Q: The target is an endonuclease/exonuclease/phosphatase domain-containing protein from Lophotrochozoa.

Target sequence: MTFDGQNRKEATQLRLLNSKSATKIGTWNVRSIYIPGKAQTIANEMKAYEIGILGIAEARRNDAGQSKLTSGEMIIYSGHMEDNAQHSEGVAIMLSKEAQTTLIGWEPISARIIMAKFKTTNKRISLNIIQCYAPTNGAEDNIKEEFYQLLEETTRKCSSKDITILMGDLNAKVGSDNTGYEQVMEDMG

Starting minibinder: MAKWIDEDGRGLYFIQIGDFVFFASASPDRSVVAVLKFPLEDLKGKTDEELFEIASEAFAELL

Predicted structure:
Amino acid sequence: MTFDGQNRKEATQLRLLNSKSATKIGTWNVRSIYIPGKAQTIANEMKAYEIGILGIAEARRNDAGQSKLTSGEMIIYSGHMEDNAQHSEGVAIMLSKEAQTTLIGWEPISARIIMAKFKTTNKRISLNIIQCYAPTNGAEDNIKEEFYQLLEETTRKCSSKDITILMGDLNAKVGSDNTGYEQVMEDMG
Amino acid sequence: MAKWIDEDGRGLYFIQIGDFVFFASASPDRSVVAVLKFPLEDLKGKTDEELFEIASEAFAELL
């Protein structure tokens, strides 16, 4: 096992950013991108899997900003803004060179939420990517409430005409069992 | 909560975030890709079959 055994991965493909090829979009839990060399290792894996837009959970990079790797990939990140903040949580999105050309803008929402907006081949429709890292079910109620309130506010900013992809680590078990993880979502009635 | 299982064994379900609902695919370990945002009002009162048809039609238009 080289990479898959230590990181959770999900991916999908959309042909919306480039009419000639699908753009792969994925989310990986890739700890601690602030460690020297780690961002380049992730970029190499991203290229090998042909992913154009990669969401990263548990990035553990403080502050918010953007940077560009010498190989050309771009990373935007959102972490804790406090002066003494420990390296915890943190979300990021890494972009291939091709995906960068479609980027309209991005916003650091919190240490657990980052949003980016991209052009699509349809000029009337944008693509919104929301990468998140939810608190665990055991976190204090006010921490969970704040996260989901910000997530709803972020989702509301996205036009109903746009394609909005929510991805990341939801910190809840997903399956057919109704025990213990419905705190992430409500019944649809 | 997964409502359906796709060809690859992934759970398919709706996730509600406030007044919005996403159609999502998820692995067992909580990694999620959720697409197709709907206003909650558009989905009230519908059966599971109706919801799956709505999501399937909308997803087909993306492809």
């Amino acid at each position: 096992m080289t990479f898959d055994g230590q990181n959770r991965k999900e991916a999908t493909q959309l042909r919306l950013l480039n009419s000639k090829s699908a753009t792969k979009i994925g989310t990986w839990n890739v700890r601690s991108i602030y460690i020297p060399g780690k961002a380049q290792t992730i970029a190499n894996e991203m290229k090998a899997y042909e992913i154009g837009i990669l969401g990263i959970a548990e990035a553990r990079r403080n502050d918010a900003g953007q940077s560009k790797l010498t190989s050309g990939e771009m990373i935007i990140y959102s972490g804790h803004m406090e002066d003494n903040a420990q390296h915890s949580e943190g979300v990021a999105i890494m972009l291939s060179k091709e995906a960068q050309t479609t980027l309209i803008g991005w916003e650091p929402i919190s240490a657990r939420i980052i949003m980016a907006k991209f052009k699509t081949t349809n000029k009337r429709i944008s693509l919104n990517i929301i990468q998140c890292y939810a608190p665990t079910n055991g976190a204090e109620d006010n921490i969970k409430e704040e996260f989901y309130q910000l997530l709803e506010e972020t989702t509301r900013k996205c036009s109903s005409k746009d394609i909005t992809i929510l991805m990341g680590d939801l910190n809840a078990k997903v399956g057919s069992d109704n025990t213990g993880y419905e705190q992430v979502m409500e019944d649809m009635g | 909560m997964a409502k359906w299982i796709d060809e690859d064994g992934r759970g398919l379900y709706f996730i509600q975030i406030g007044d919005f609902v996403f159609f999502a695919s998820a692995s067992p370990d909580r990694s999620v890709v959720a697409v197709l945002k709907f206003p909650l009002e558009d989905l009230k009162g519908k059966t599971d079959e109706e919801l799956f048809e709505i999501a399937s039609e909308a997803f087909a238009e993306l492809l």

A: All structures and binding outcomes here are computed, not measured.

Q: What do Arg30→His and Val32→Asn do in a binder loop?

A: They are predicted to weaken binding, and the variant cannot be placed reliably. Arg30 had a salt bridge to the target's Asp169 and a hydrogen bond to Asn171, while Val32 lay against target Leu170. Mostly neutral histidine and polar asparagine probably suit those partners poorly.

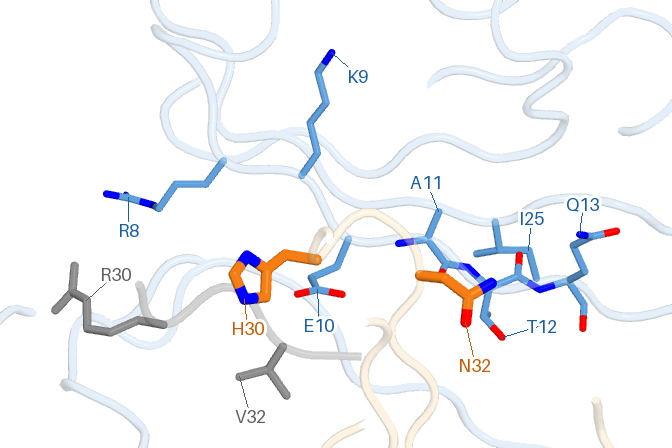
Arg30→His and Val32→Asn on the earlier pose near target Arg8 to Gln13, with old side chains gray, new ones orange and target residues blue. These views use one predicted model apiece and draw its polar contacts as dashes; the text counts only contacts that most of the models share.

Q: And Phe20→Leu with Phe22→Leu, in the third strand?

A: The pair is computed to be unfavorable, with no dependable pose. The rings covered the target's helical Thr155 and Arg156 and its strand residues Thr164 and Leu166. Leucines may be too small for that surface.

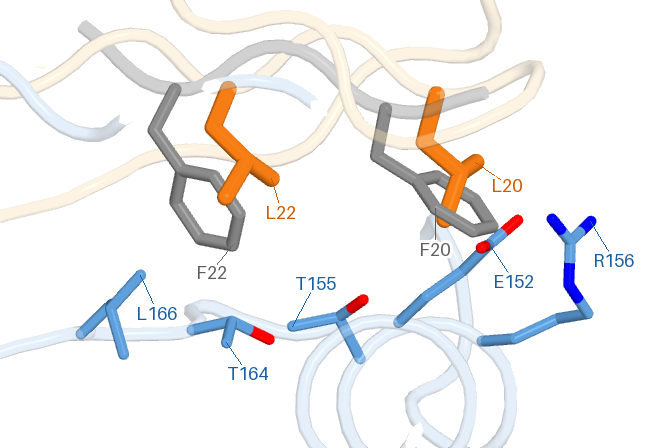
Phe20→Leu and Phe22→Leu near target Thr155, Arg156, Thr164 and Leu166.

Q: What about Leu36→Gly, in the fourth strand?

A: This variant is far more likely to bind, by the model, and becomes the current lead. Leucine only grazed the target's Thr164, whereas glycine forms a backbone hydrogen bond with it. Removing the side chain probably lets the strands close up. The binder repositions, losing Arg10's salt bridge to target Glu10 but bringing Phe14, Ile17 and Leu62 against target Tyr181, Leu166 and Ile165, respectively.

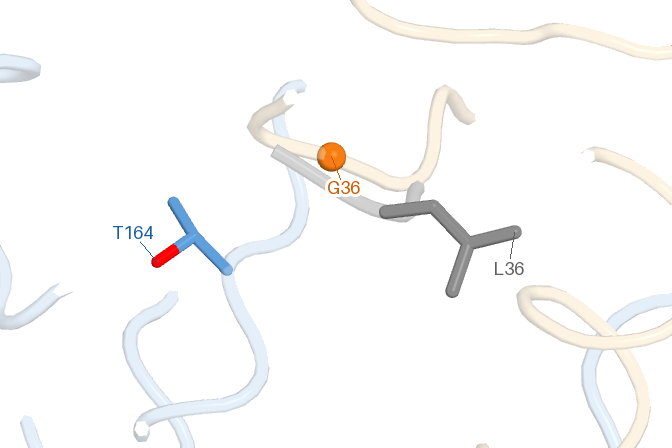
Leu36→Gly beside target Thr164.

Q: How do Val21→Pro in the third strand and Phe59→Tyr in the helix fare?

A: They are predicted to weaken binding greatly, leaving the placement uncertain. Val21 touched the target's Val184, while Phe59 had no consistent partner. Proline lacks a backbone NH and may disrupt the strand, though neither swap is isolated.

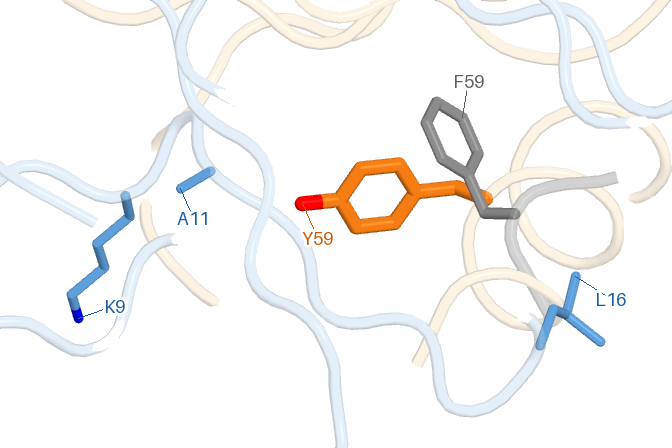
Phe59→Tyr near target Lys9, Ala11 and Leu16.

Q: What of the strand swaps Phe22→Ile and Ala34→Leu?

A: Binding becomes far less likely, by the model, and no convincing pose emerges. Phe22 covered the target's Thr155, Thr164 and Leu166, and Ala34 paired with Leu166's backbone. Isoleucine may underfill one site, or leucine crowd the other.

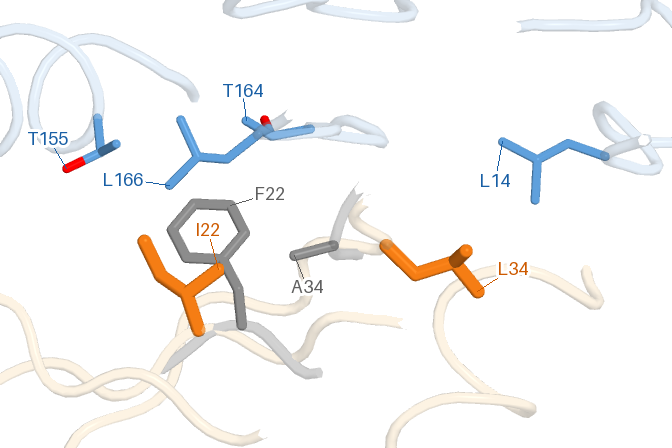
Phe22→Ile and Ala34→Leu near target Leu14, Thr155, Thr164 and Leu166.

Q: And Phe59→Met with Leu62→Val, both in the helix?

A: Predicted binding is essentially unchanged, so the current lead stays. Position 59 still lacks a regular partner. Position 62 trades the target's Ile165 for Thr12 and Leu14, with a backbone hydrogen bond to Thr12, apparently an even exchange.

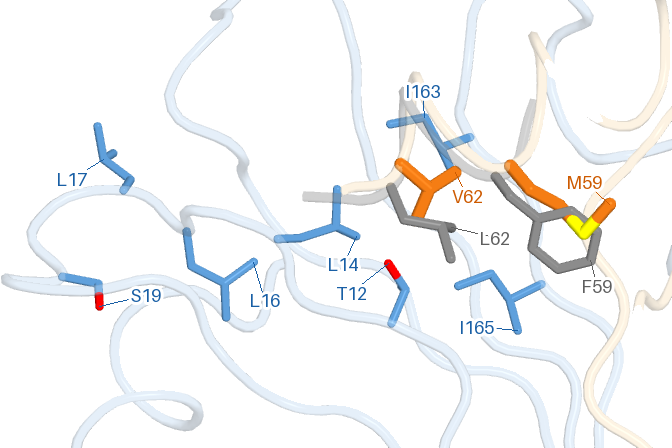
Phe59→Met and Leu62→Val near target Thr12, Leu14 and Ile165.

Q: What happens with Val21→Thr and Leu62→Ala?

A: The combination is computed to be strongly unfavorable. Thr21 loses the target's Val184, and Ala62 gives up Ile165 for glancing contacts. As the binder moves, its Leu43 and Leu51 leave target Met188. Reduced hydrophobic burial is a plausible cause.

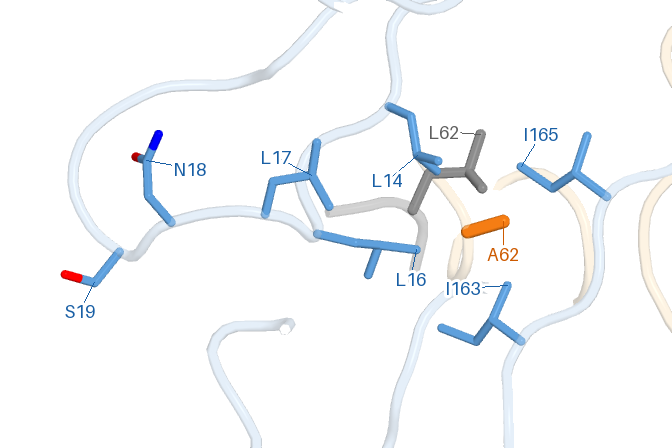
Leu62→Ala near target Leu14, Leu16, Ile163 and Ile165.

Q: And Phe22→Trp alone?

A: It is predicted to weaken binding. Tryptophan keeps the same target partners, but the binder shifts, separating its Phe14 from Tyr181 and its Ile17 from Leu166. The larger ring seems to fit at its neighbors' expense.

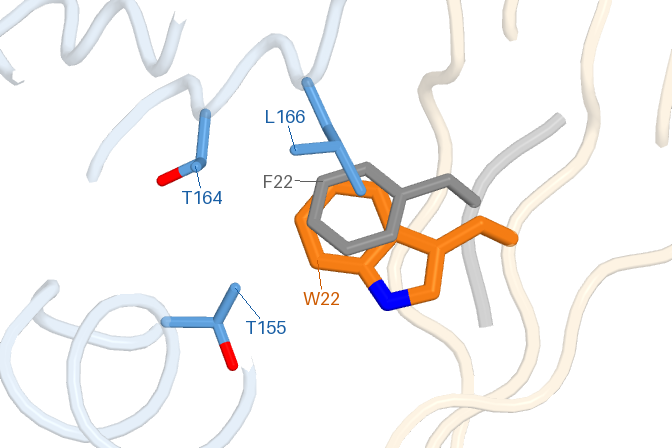
Phe22→Trp against target Thr155, Thr164 and Leu166.

Q: What about Gly18→Asn in a loop, with Gly36→Asn?

A: By the model, this variant is much less likely to bind, and its position is unresolved. Gly18 only brushed the target's Glu152, while Gly36 bonded to Thr164's backbone. A side chain at 36 may obstruct that pairing, as leucine apparently did, though Asn18 could contribute.

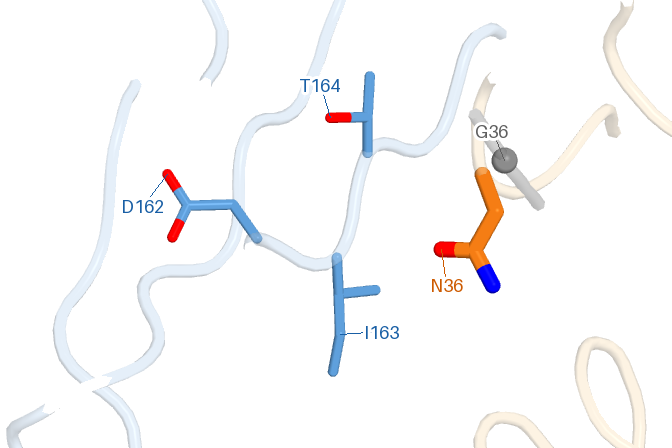
Gly36→Asn near target Asp162, Ile163 and Thr164.

Q: How about Phe20→Leu with Leu51→Ile in the helix?

A: A large loss of binding is predicted, without a trustworthy pose. Phe20 rested on the target's Thr155 and Arg156, and Leu51 on Met188. Both Leu20 variants fare worse, suggesting the ring matters, but each carries another swap.

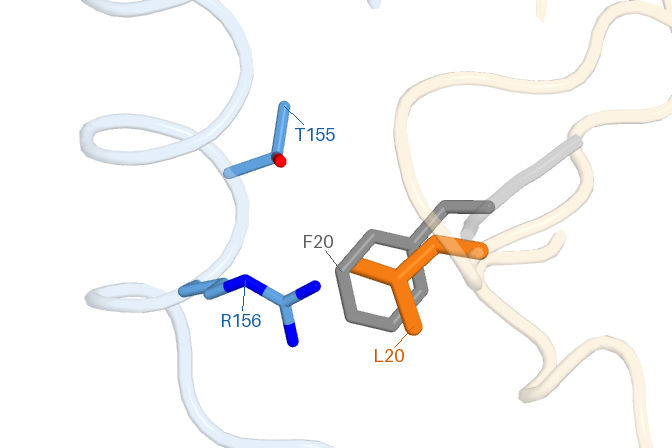
Phe20→Leu beside target Thr155 and Arg156.

Q: And the loop swaps Gly9→Tyr and Val32→Thr?

A: They are computed to be about neutral and are not kept. Position 9 still has no lasting contact. Threonine, shaped like valine, preserves the backbone bond to the target's Gly168 and the contact with Leu170. The binder resettles, gaining some contacts and losing others.

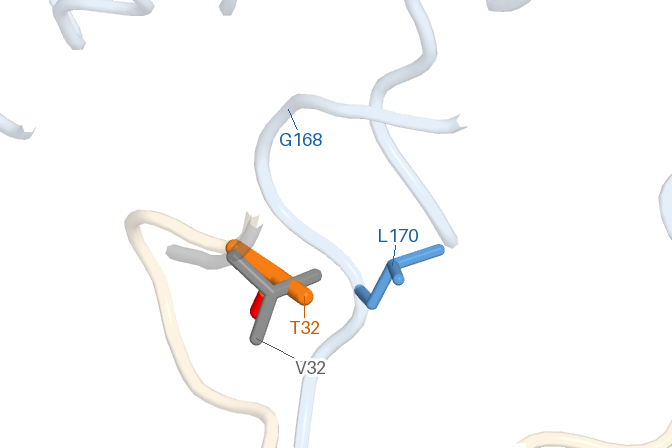
Val32→Thr beside target Gly168 and Leu170.

Q: What do Phe22→Tyr and the loop swap Lys44→Glu do?

A: They make binding much less likely, by the model. Tyr22 retains only the target's Thr155, and position 44 loses its faint touch on Asp187. The displaced binder also loses Phe20's helix contacts and Gly36's backbone bond. Burying a hydroxyl may be costly, or Glu44 may be repelled by Asp187.

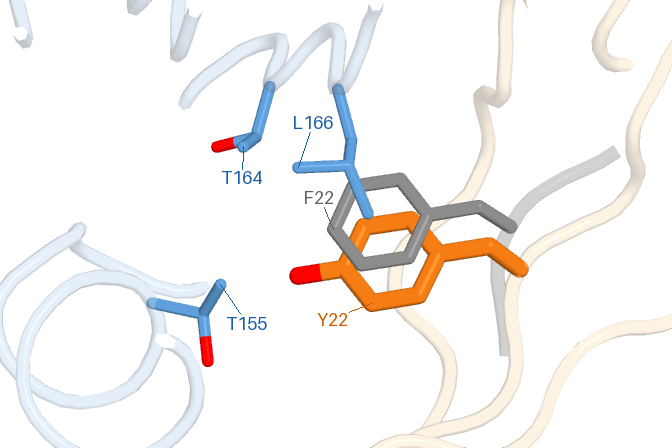
Phe22→Tyr near target Thr155, Thr164 and Leu166.

Q: What about Glu61→Arg and Leu63→Gln, at the binder's C-terminus?

A: These are predicted to strengthen binding, and both enter the current lead. Glu61 skimmed the target's Ile163; arginine also lightly reaches Ile125, Lys161 and Asp162. Gln63 brushes target Arg15 and Leu17, where leucine had no stable partner. A positive charge near Asp162 may help, but such light contacts don't clearly explain the gain.

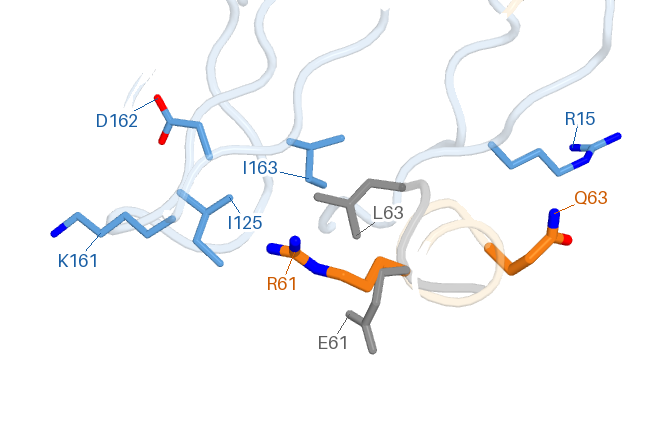
Glu61→Arg and Leu63→Gln, with the old binder laid onto the new pose, near target Arg15, Lys161, Asp162 and Ile163.

Q: And Asp19→Glu in a loop, with Phe22→Trp?

A: That pairing is computed to be highly unfavorable. Glu19 forms a salt bridge with the target's Arg156 but drops Asp19's backbone hydrogen bond to Glu152. Trp22 keeps its partners, yet binder Ile17 again leaves Leu166, and Phe20 leaves the target's helix. Tryptophan's bulk is probably partly responsible.

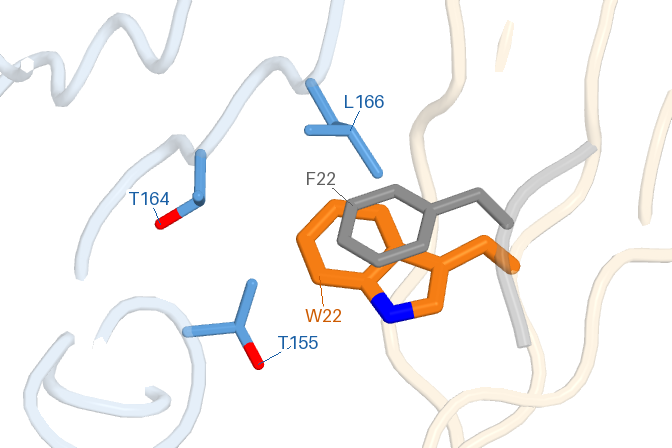
Phe22→Trp beside target Thr155, Thr164 and Leu166.

Q: What of Ala2→Lys and Ile17→Lys, in the first and second strands?

A: Predicted binding weakens sharply, and no pose is credible. Ala2 had no regular contact, but Ile17 nestled among the target's Tyr148, Leu151, Glu152 and Leu166. A charge in that largely hydrophobic pocket is the likelier problem.

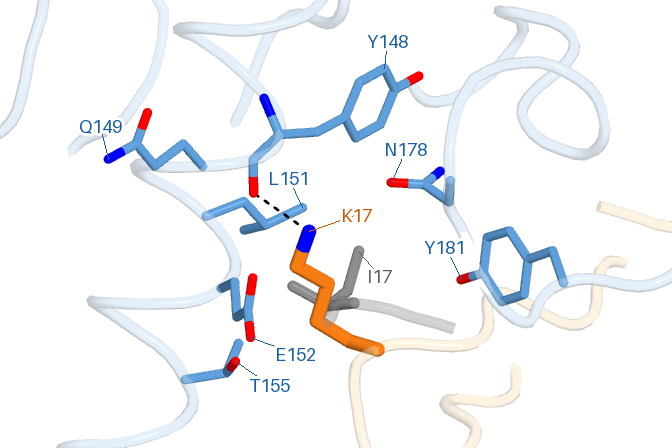
Ile17→Lys near target Tyr148, Leu151 and Glu152.

Q: And Asp6→Glu in the first strand, with Val33→Ile in the fourth?

A: The variant is more likely to bind, by the model, and becomes the current lead. Position 6 stays without a steady partner. Val33 touched the target's Thr12, Leu14 and Met167; isoleucine keeps Met167 and exchanges the others for Glu10, Ala11 and Thr27. Its extra carbon may fill the site better, though the swap isn't isolated.

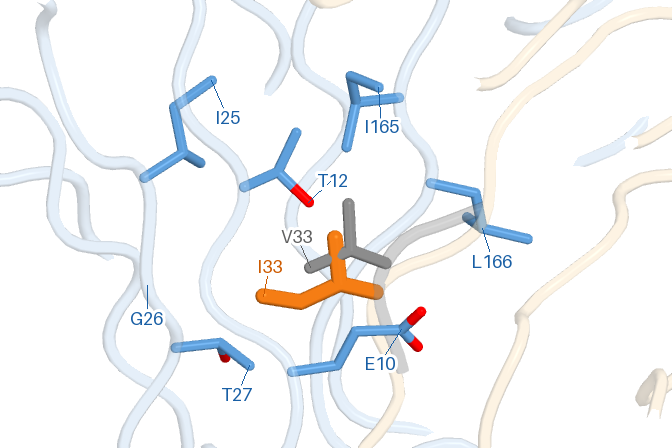
Val33→Ile near target Glu10, Thr12 and Thr27.

Q: Which design is best overall?

A: That one, carrying Asp6→Glu, Val33→Ile, Leu36→Gly, Glu61→Arg and Leu63→Gln. It is predicted to bind far more strongly than the start, with a confidently modelled interface.

Final sequence: MAKWIEEDGRGLYFIQIGDFVFFASASPDRSVIAVGKFPLEDLKGKTDEELFEIASEAFARLQ

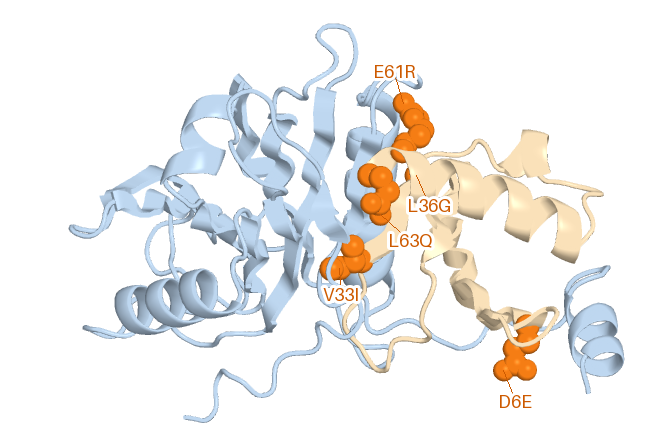
The final complex, with the target pale blue, the binder pale orange and side chains differing from the start as orange spheres.

Q: What does this target want from a binder?

A: The predictions favor backbone pairing of binder positions 32, 34 and 36 with the target's Gly168, Leu166 and Thr164. Glycine at 36 has the clearest support, alongside alanine at 34 and valine or threonine at 32.

They also favor hydrophobic cover: Ile17 by target Leu151, Phe20 on Thr155 and Arg156, Phe22 over Thr164 and Leu166, and Ile33 against Met167. Around this core, binder Arg30 pairs with target Asp169, Asp19 with Arg156, and Arg61 with Lys161's backbone, while leucine or valine suits 62.

Avoid tryptophan at 22. On evidence from paired swaps, also avoid other replacements of either phenylalanine at 20 or 22, charge at 17, proline or threonine at 21, and a restored side chain at 36.